Mutating a minibinder against a Rieske domain-containing protein

The target is a Rieske domain-containing protein from Ignavibacteria bacterium: MSSVENFVKICKVSDLPERKGVRVEIEEHDLAIFKIGTEIFVISNICPHNHTSQMFNGHLNNYSISCPVHGWIFDLRTGKTLSNNSNIKTYEIKIEDDYLFVKLPKSYYKW

The starting binder is: QQQQKLDALFKKYSFKTYQAYMKLKYLAENEGDKELYKKYYKQQRQLYRAMNKEYDKILGKGIVIRIKRN

The two are predicted to dock like this:
């Protein structure tokens, strides 16, 4: 609970493809972005079940995203699975002047 | 076909990725040695880079954005 979280500028919203995941790498963070109409969701790109970094390649159905490796399904809005045992992390965002920002903690160590 | 390739790749990397995750998690949660964390983070990055090259061949590279924070 000691890290300070700040918004990091990621990209233009208008550059994001509709309903196709985009991978973002920043420090130790591996993120997946999904744009659905005017809504944008950011989750961990790392599946909590198999620890692969492929959520951005997942299959989108409404607000559900499935991991392409083993098919676990997560709600983009809440991060919850069909069960409550293995949720995926979601991230707070904001949009300013057509730019997407994501709230991230500082790295444990910078180098 | 594709699923068989994905299953084989998961088997190849699953123990290594879990180990890498646990090493970093343990150090971060216990305010561990910063230099050891840096070493394990570099190893984890190398592991994931190798793994992702293989997954990319099966699933496609997609769009990737890389950002450095000041």
């Amino acid at each position: 609970m000691s890290s300070v979280e700040n918004f990091v500028k990621i990209c233009k919203v208008s550059d994001l493809p509709e309903r196709k995941g985009v991978r973002v790498e920043i420090e130790e963070h591996d993120l997946a972005i999904f744009k659905i109409g005017t809504e944008i969701f950011v989750i961990s790109n790392i599946c909590p079940h198999n620890h692969t970094s492929q959520m951005f390649n997942g299959h989108l159905n409404n607000y559900s995203i499935s991991c392409p490796v083993h098919g676990w399904i997560f709600d983009l809005r809440t991060g919850k699975t069909l069960s409550n045992n293995s949720n995926i992390k979601t991230y707070e965002i904001k949009i300013e002047d057509d730019y997407l920002f994501v709230k991230l903690p500082k790295s444990y160590y910078k180098w | 076909q594709q699923q068989q390739k994905l299953d084989a790749l998961f088997k190849k990397y699953s123990f290594k990725t879990y180990q890498a995750y646990m090493k970093l998690k343990y150090l971060a949660e216990n305010e561990g040695d910063k230099e050891l964390y840096k070493k394990y983070y570099k190893q984890q990055r190398q592991l994931y880079r190798a793994m992702n090259k293989e997954y990319d061949k099966i699933l496609g590279k997609g769009i990737v954005i890389r950002i450095k924070r000041n």

All structures and binding outcomes here are computational estimates, and none has been measured.

The first design is R66D/R69E. In the starting binder, our current lead, strand residue R66 forms a salt bridge with target E25. Loop residue R69 forms another with target E27, rests on target V8 and hydrogen bonds to the backbone of target P105. With R66D/R69E in place, predicted binding is weaker than for the current lead. Neither new residue holds a steady contact, probably because both now bring negative charge to an acidic patch.

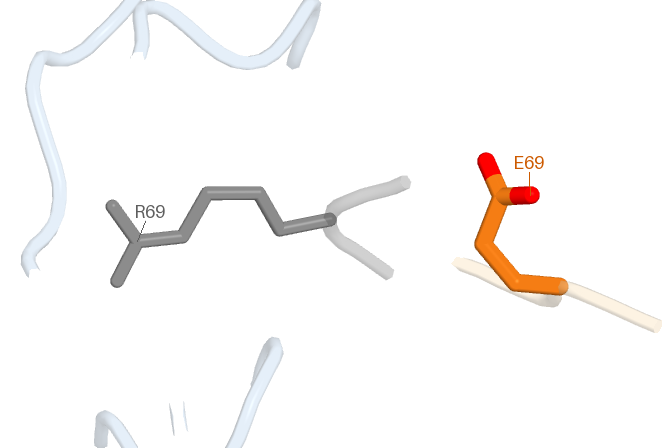
R69E, with the old binder laid onto the new pose, the old side chain gray and the new one orange; target residues are blue in close-ups, but none is near enough to draw here. These views use one predicted model apiece and draw its polar contacts as dashes; the description keeps to bonds found in a majority of the models.

K61I changes a binder loop lysine that only grazes target F56. As a result of K61I, predicted affinity decreases. Isoleucine makes no more of that contact, while binder Y48 loses its hold on target H51 and S53. A hydrophobic side chain may gain little at such a peripheral spot, though the local contacts don't explain the loss.

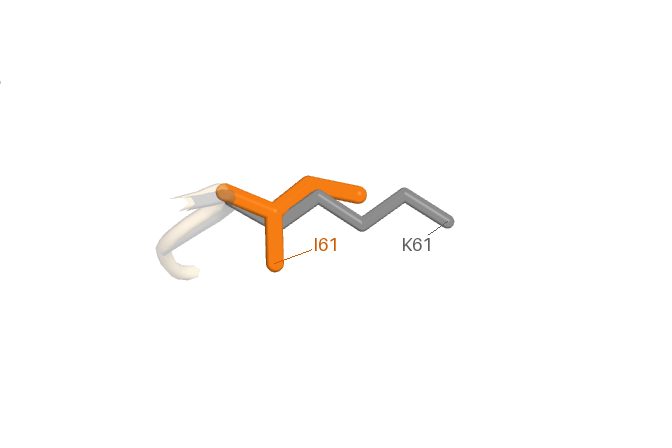
K61I, with no target residue near enough to draw.

K38E/R45L/Y55Q/D56N alters the binder's second helix. K38 lies against target W111 and Y55 against target T52, Q54 and V69, while R45 and D56 just brush target E25 and Q54, respectively. Given these mutations, the binder is expected to bind much less strongly. The complex cannot be modelled reliably, so there are no new contacts to read and no single mutation to blame.

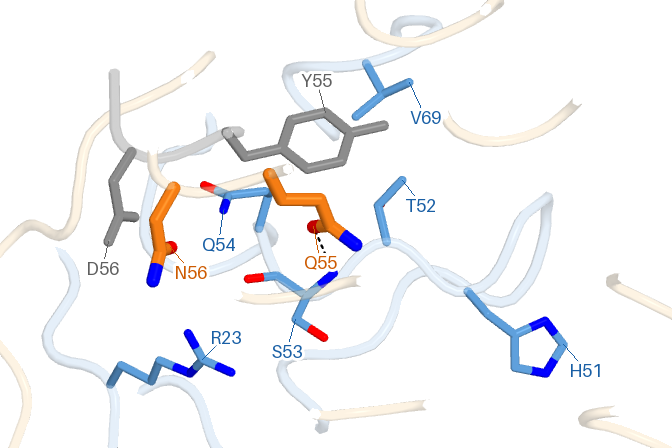
Y55Q and D56N, with target residues including T52, Q54 and V69.

In E31R/Y41L/G62S/R69L, binder loop residues E31 and G62 start with only glancing contacts. Binder Y41, on the second helix, sits against target E28 and W111 and hydrogen bonds to the backbone of target E27, the salt-bridge partner of binder R69. Set against the current lead, this variant is predicted to bind far more weakly. No dependable binding mode emerges. Leucine can make neither polar interaction with target E27, which may contribute.

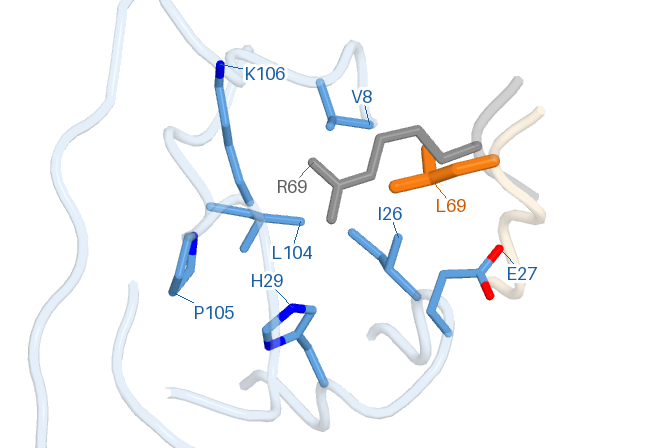
R69L, with target residues including V8, I26, E27 and P105.

E31Q/K38Y/Y48K/L59I changes binder E31, which skims target Y108, and three residues of the second helix. K38 touches target W111, Y48 touches target S53 and hydrogen bonds to the backbone of target H51, and L59 touches target Q54 and P68. The calculations indicate that this set strongly disfavors complex formation. The binder's placement is too uncertain to show why.

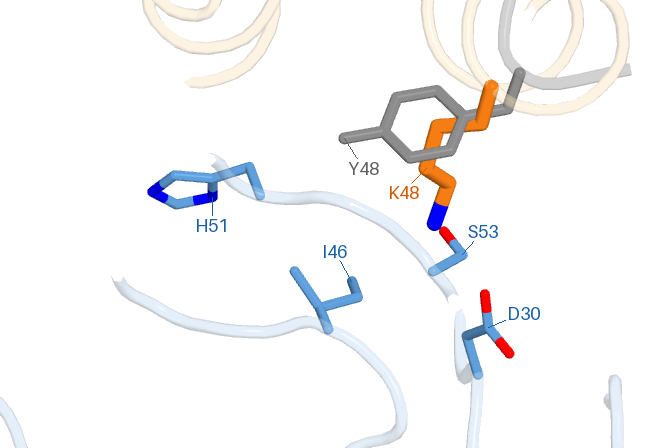
Y48K, with target D30, I46, H51 and S53.

K34P/R66N replaces a lysine that rests on target Y109 early in the binder's second helix, plus the arginine paired with target E25. With both in place, modelled binding is weaker than for the current lead. Binder P34 has no steady contact, N66 hardly reaches target E25, and binder A28 and G32 lose target Y108. Losing the salt bridge and disturbing the start of the helix are both plausible costs.

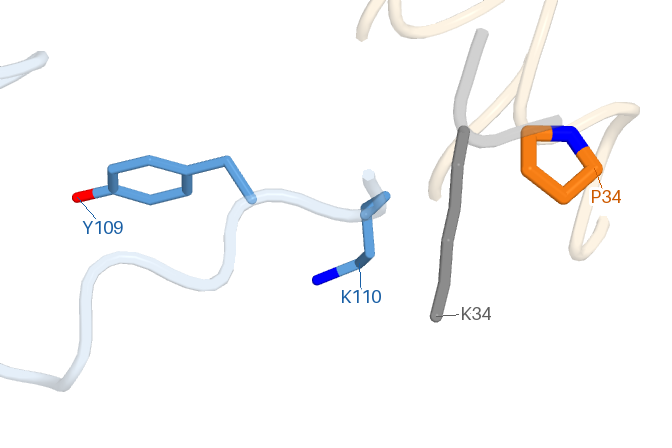
K34P, with target Y109 and K110.

K38I changes only the binder lysine lying against target W111. As a result, computed affinity decreases. The isoleucine settles on target Y109 instead, binder G32 and Y37 lose target Y108, and binder Y48 loses its hydrogen bond. Lysine's long, flexible chain may fit this aromatic patch better than a short, branched one.

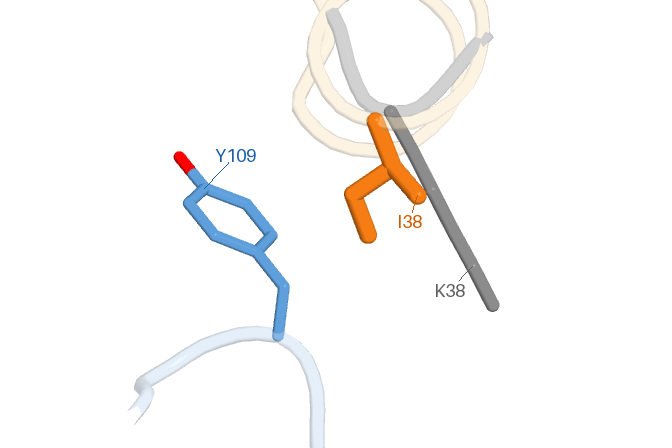
K38I and target Y109, with the old binder laid onto the new pose.

S14E/T17A/Y48A/Y55V spans both binder helices. On the first, S14 has no steady contact and T17 brushes target N50 and H51. On the second, Y48 engages target H51 and S53, and Y55 covers target T52, Q54 and V69. If the binder carries these mutations, it is predicted to bind much more strongly, and this becomes the current lead.

Binder E14 now touches target V69 and hydrogen bonds to target H70, A17 nestles against target H51 and T52, and binder F10 shifts onto target Q54 and P68. Binder A48 and V55 make only faint contact. Removing two bulky tyrosines may let the first helix settle onto these loops, where glutamate can accept a hydrogen bond from histidine, but the mutations' shares cannot be separated.

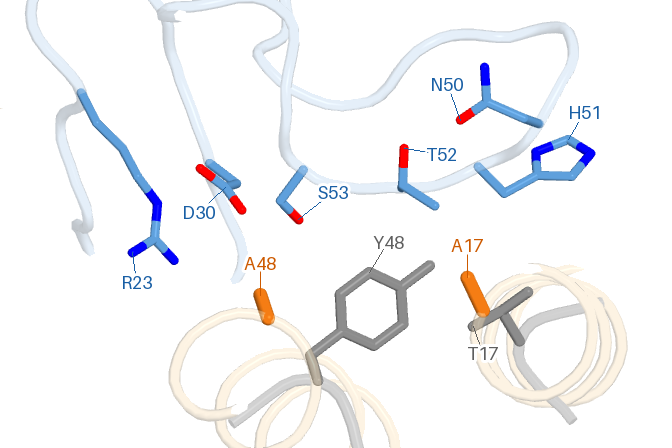
Y48A and T17A, with target R23, D30, N50, H51, T52 and S53.

F15P replaces a residue in the binder's first helix that has no steady target contact. Compared with the current lead, the variant is predicted to bind tighter, so F15P is carried forward. Proline makes no steady contact either, but binder A28 picks up target W111 and binder V64 picks up target R23. Proline often bends a helix, so the effect may be an indirect adjustment of shape.

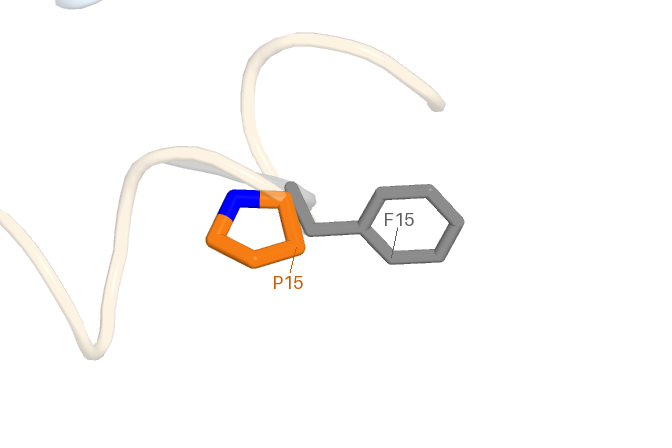
F15P, with no target residue near enough to draw.

Next is F10L/E31M/K34G/K38Q. In the current lead, binder F10 sits on target Q54, P68 and V69, K34 grazes target Y109, and binder E31 and K38 have no steady partner. The calculations indicate that these mutations strongly disfavor the complex. Binder L10 lies against target N50, V69 and H70, Q38 meets target Y109, and binder E14 loses target V69 and H70. Leucine may be displacing the glutamate, although glycine could also loosen the second helix.

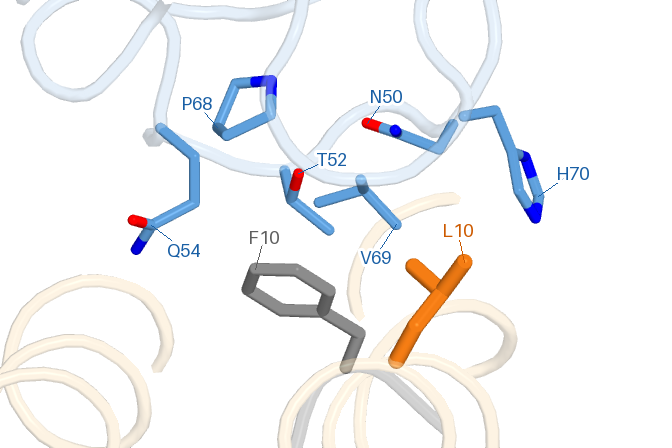
F10L, with target N50, T52, Q54, P68, V69 and H70.

L59R/V64T changes binder L59, which touches target N57 from the end of the second helix, and strand residue V64, which touches target R23 and E25. With L59R/V64T in place, predicted binding is stronger, and this becomes the current lead. Binder R59 keeps target N57, T64 keeps target R23, and binder R45 no longer sits close to that target arginine. Less charge repulsion and a better match to polar surroundings could both help, but neither mutation is tested alone.

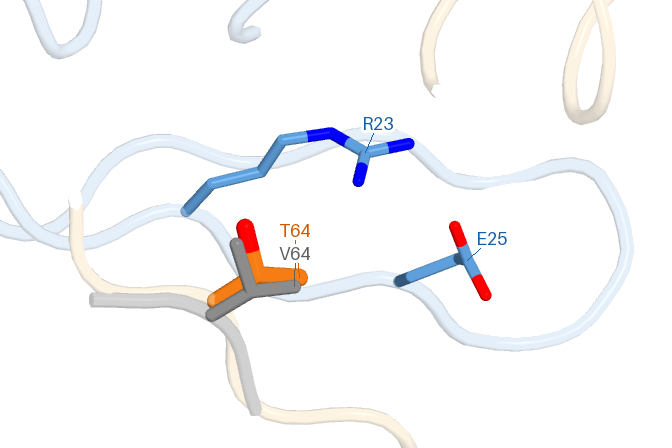
V64T, with target R23 and E25.

K38W/A48E enlarges two residues of the binder's second helix. Here K38 rests on target W111, and A48 only skims target R23, D30 and S53. As a result of the pair, predicted affinity falls sharply. Binder W38 contacts target Y109 and W111, and E48 hydrogen bonds to target S53. However, binder A17 loses target H51, Y41 loses target E27, and R45 is back near target R23, though it gains a salt bridge to target E25. The larger side chains may win local contacts at the expense of overall fit.

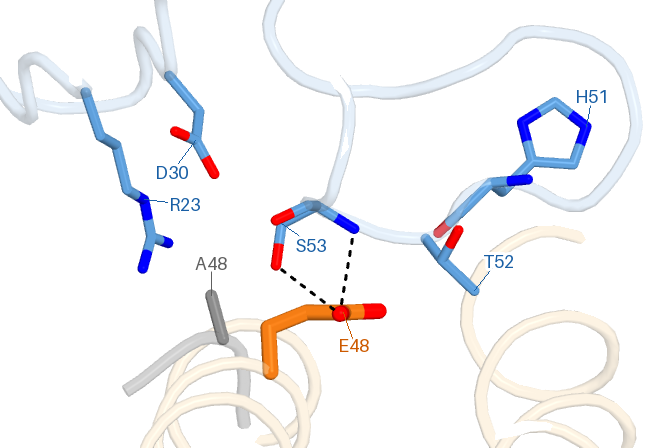
A48E, with target R23, D30, H51, T52 and S53.

F10Y adds a hydroxyl to the binder ring lying on target P68 and V69. If the binder is changed this way, it is expected to bind about as strongly, and the current lead stays. Tyrosine keeps the same partners, suggesting that the ring does the work and the hydroxyl adds little.

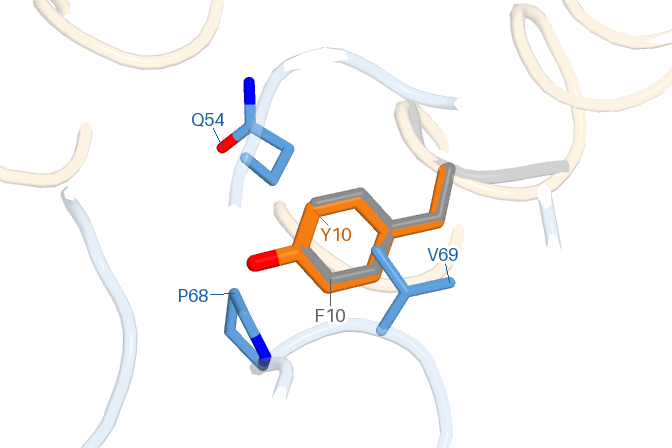
F10Y, with target Q54, P68 and V69.

E14R/A28S/E31R/M51E replaces binder E14, which touches target N50 and V69 and hydrogen bonds to target H70. Binder A28 rests on target Y108, E31 grazes target Y109, and M51 lies on target T52 and Q54. Against the current lead, this variant is computed to bind far more weakly. Binder R14 touches target N50 and H70 without the hydrogen bond, S28 and R31 have no steady contact, and E51 keeps only target T52. Arginine cannot replace glutamate as an acceptor, a likely cost alongside the lost packing.

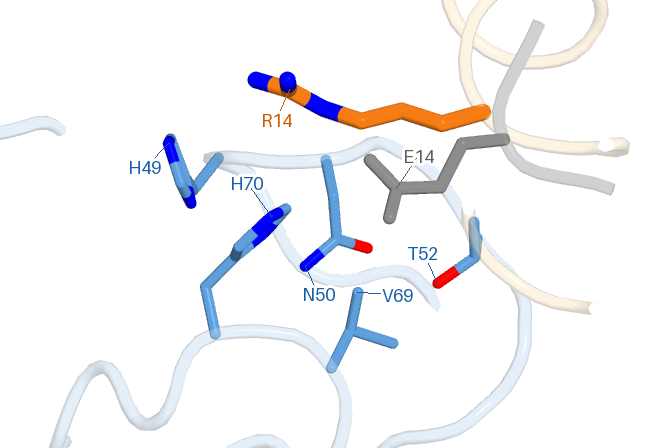
E14R, with target H49, N50, T52, V69 and H70.

In A17P/Y18F/K34M/E35M, binder A17 starts against target H51 and T52, Y18 against target H51, and K34 against target Y109 and W111. Binder E35 has no steady partner. The calculations indicate that the set strongly disfavors binding. Binder P17 and F18 scarcely reach target N50 and H51, M34 keeps only target Y109, and binder E14 loses target N50 and V69. A second proline may distort the first helix's binding face, though its effect is not isolated.

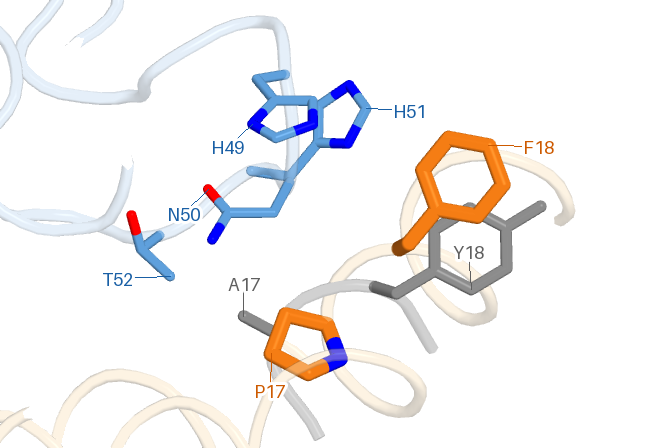
A17P and Y18F, with target H49, N50, H51 and T52.

D33W/Q44R/M51V/I65E changes two binder residues with faint contacts, D33 and Q44, along with M51, which lies on target T52 and Q54. Binder I65 sits against target C11 and V22 while its backbone pairs with target R23 and E25. With these mutations in place, predicted binding is far weaker than for the current lead. No trustworthy complex is obtained. Putting a charge against the strand's hydrophobic partners is a reasonable suspect, but remains a guess.

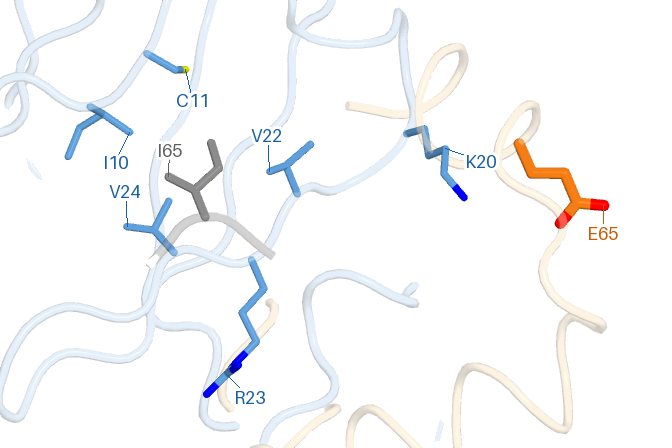
I65E, with the variant laid onto the earlier design's pose and target residues including C11, V22 and R23.

A17L/R69L replaces the binder alanine against target H51 and T52, and the arginine that touches target V8 and I26 and bonds to target E27 and P105. As a result, computed affinity drops steeply. Binder L17 keeps only target T52. Binder L69 retains the packing and makes a backbone hydrogen bond to target E27, but lacks the salt bridge and the bond to target P105. Crowding at the helix and lost charge pairing at the tail may both matter.

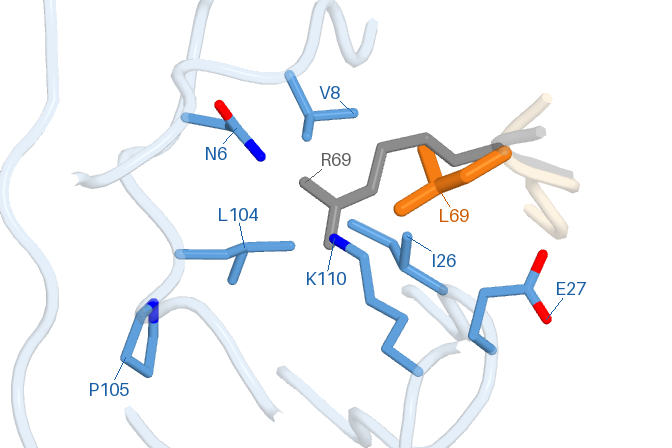
R69L, with target residues including V8, I26, E27 and P105.

The best design overall carries S14E/F15P/T17A/Y48A/Y55V/L59R/V64T and is predicted to bind far more strongly than the start: QQQQKLDALFKKYEPKAYQAYMKLKYLAENEGDKELYKKYYKQQRQLARAMNKEVDKIRGKGITIRIKRN

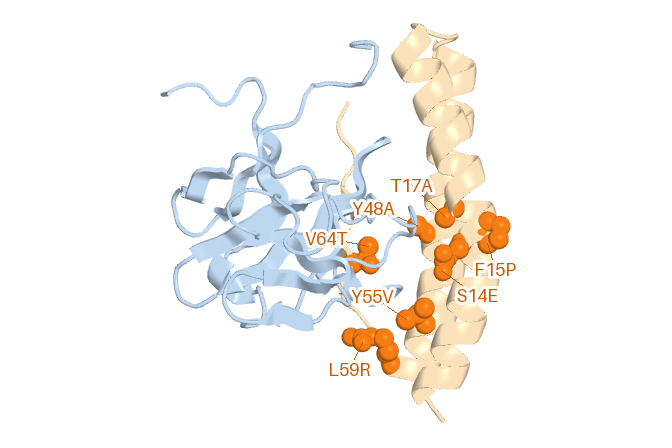
The whole final complex, with the target pale blue, the binder pale orange and side chains that differ from the start as orange spheres.

The predictions favor a binder strand that pairs with the backbone of target R23 and E25, with hydrophobic I63, I65 and I67 covering target I10, C11, P17, V22 and I26. They also favor arginines at binder positions 66 and 69, facing target E25 and E27. Every design replacing either arginine fares worse, though always with other mutations present.

Against the target loops around H51 and H70, the favored binder has an aromatic ring at 10, a hydrogen bond acceptor such as glutamate at 14, and a small residue at 17. Binder Y18 and Y21 pack against target H51, and binder M51 against target T52 and Q54. Small side chains at binder positions 48 and 55 and polar ones at 59 and 64 are favored as parts of combinations, while proline at 15 helps as a single change, apparently indirectly.

At target Y108, Y109 and W111, the predictions favor keeping binder A28, G32, K34, Y37 and K38, with binder Y41 beside target E27 and E28. They argue against acidic residues on the binder's strand or at 69, against replacing the flexible lysine at 38, and against added bulk at 17 or 48, even when it brings a new hydrogen bond.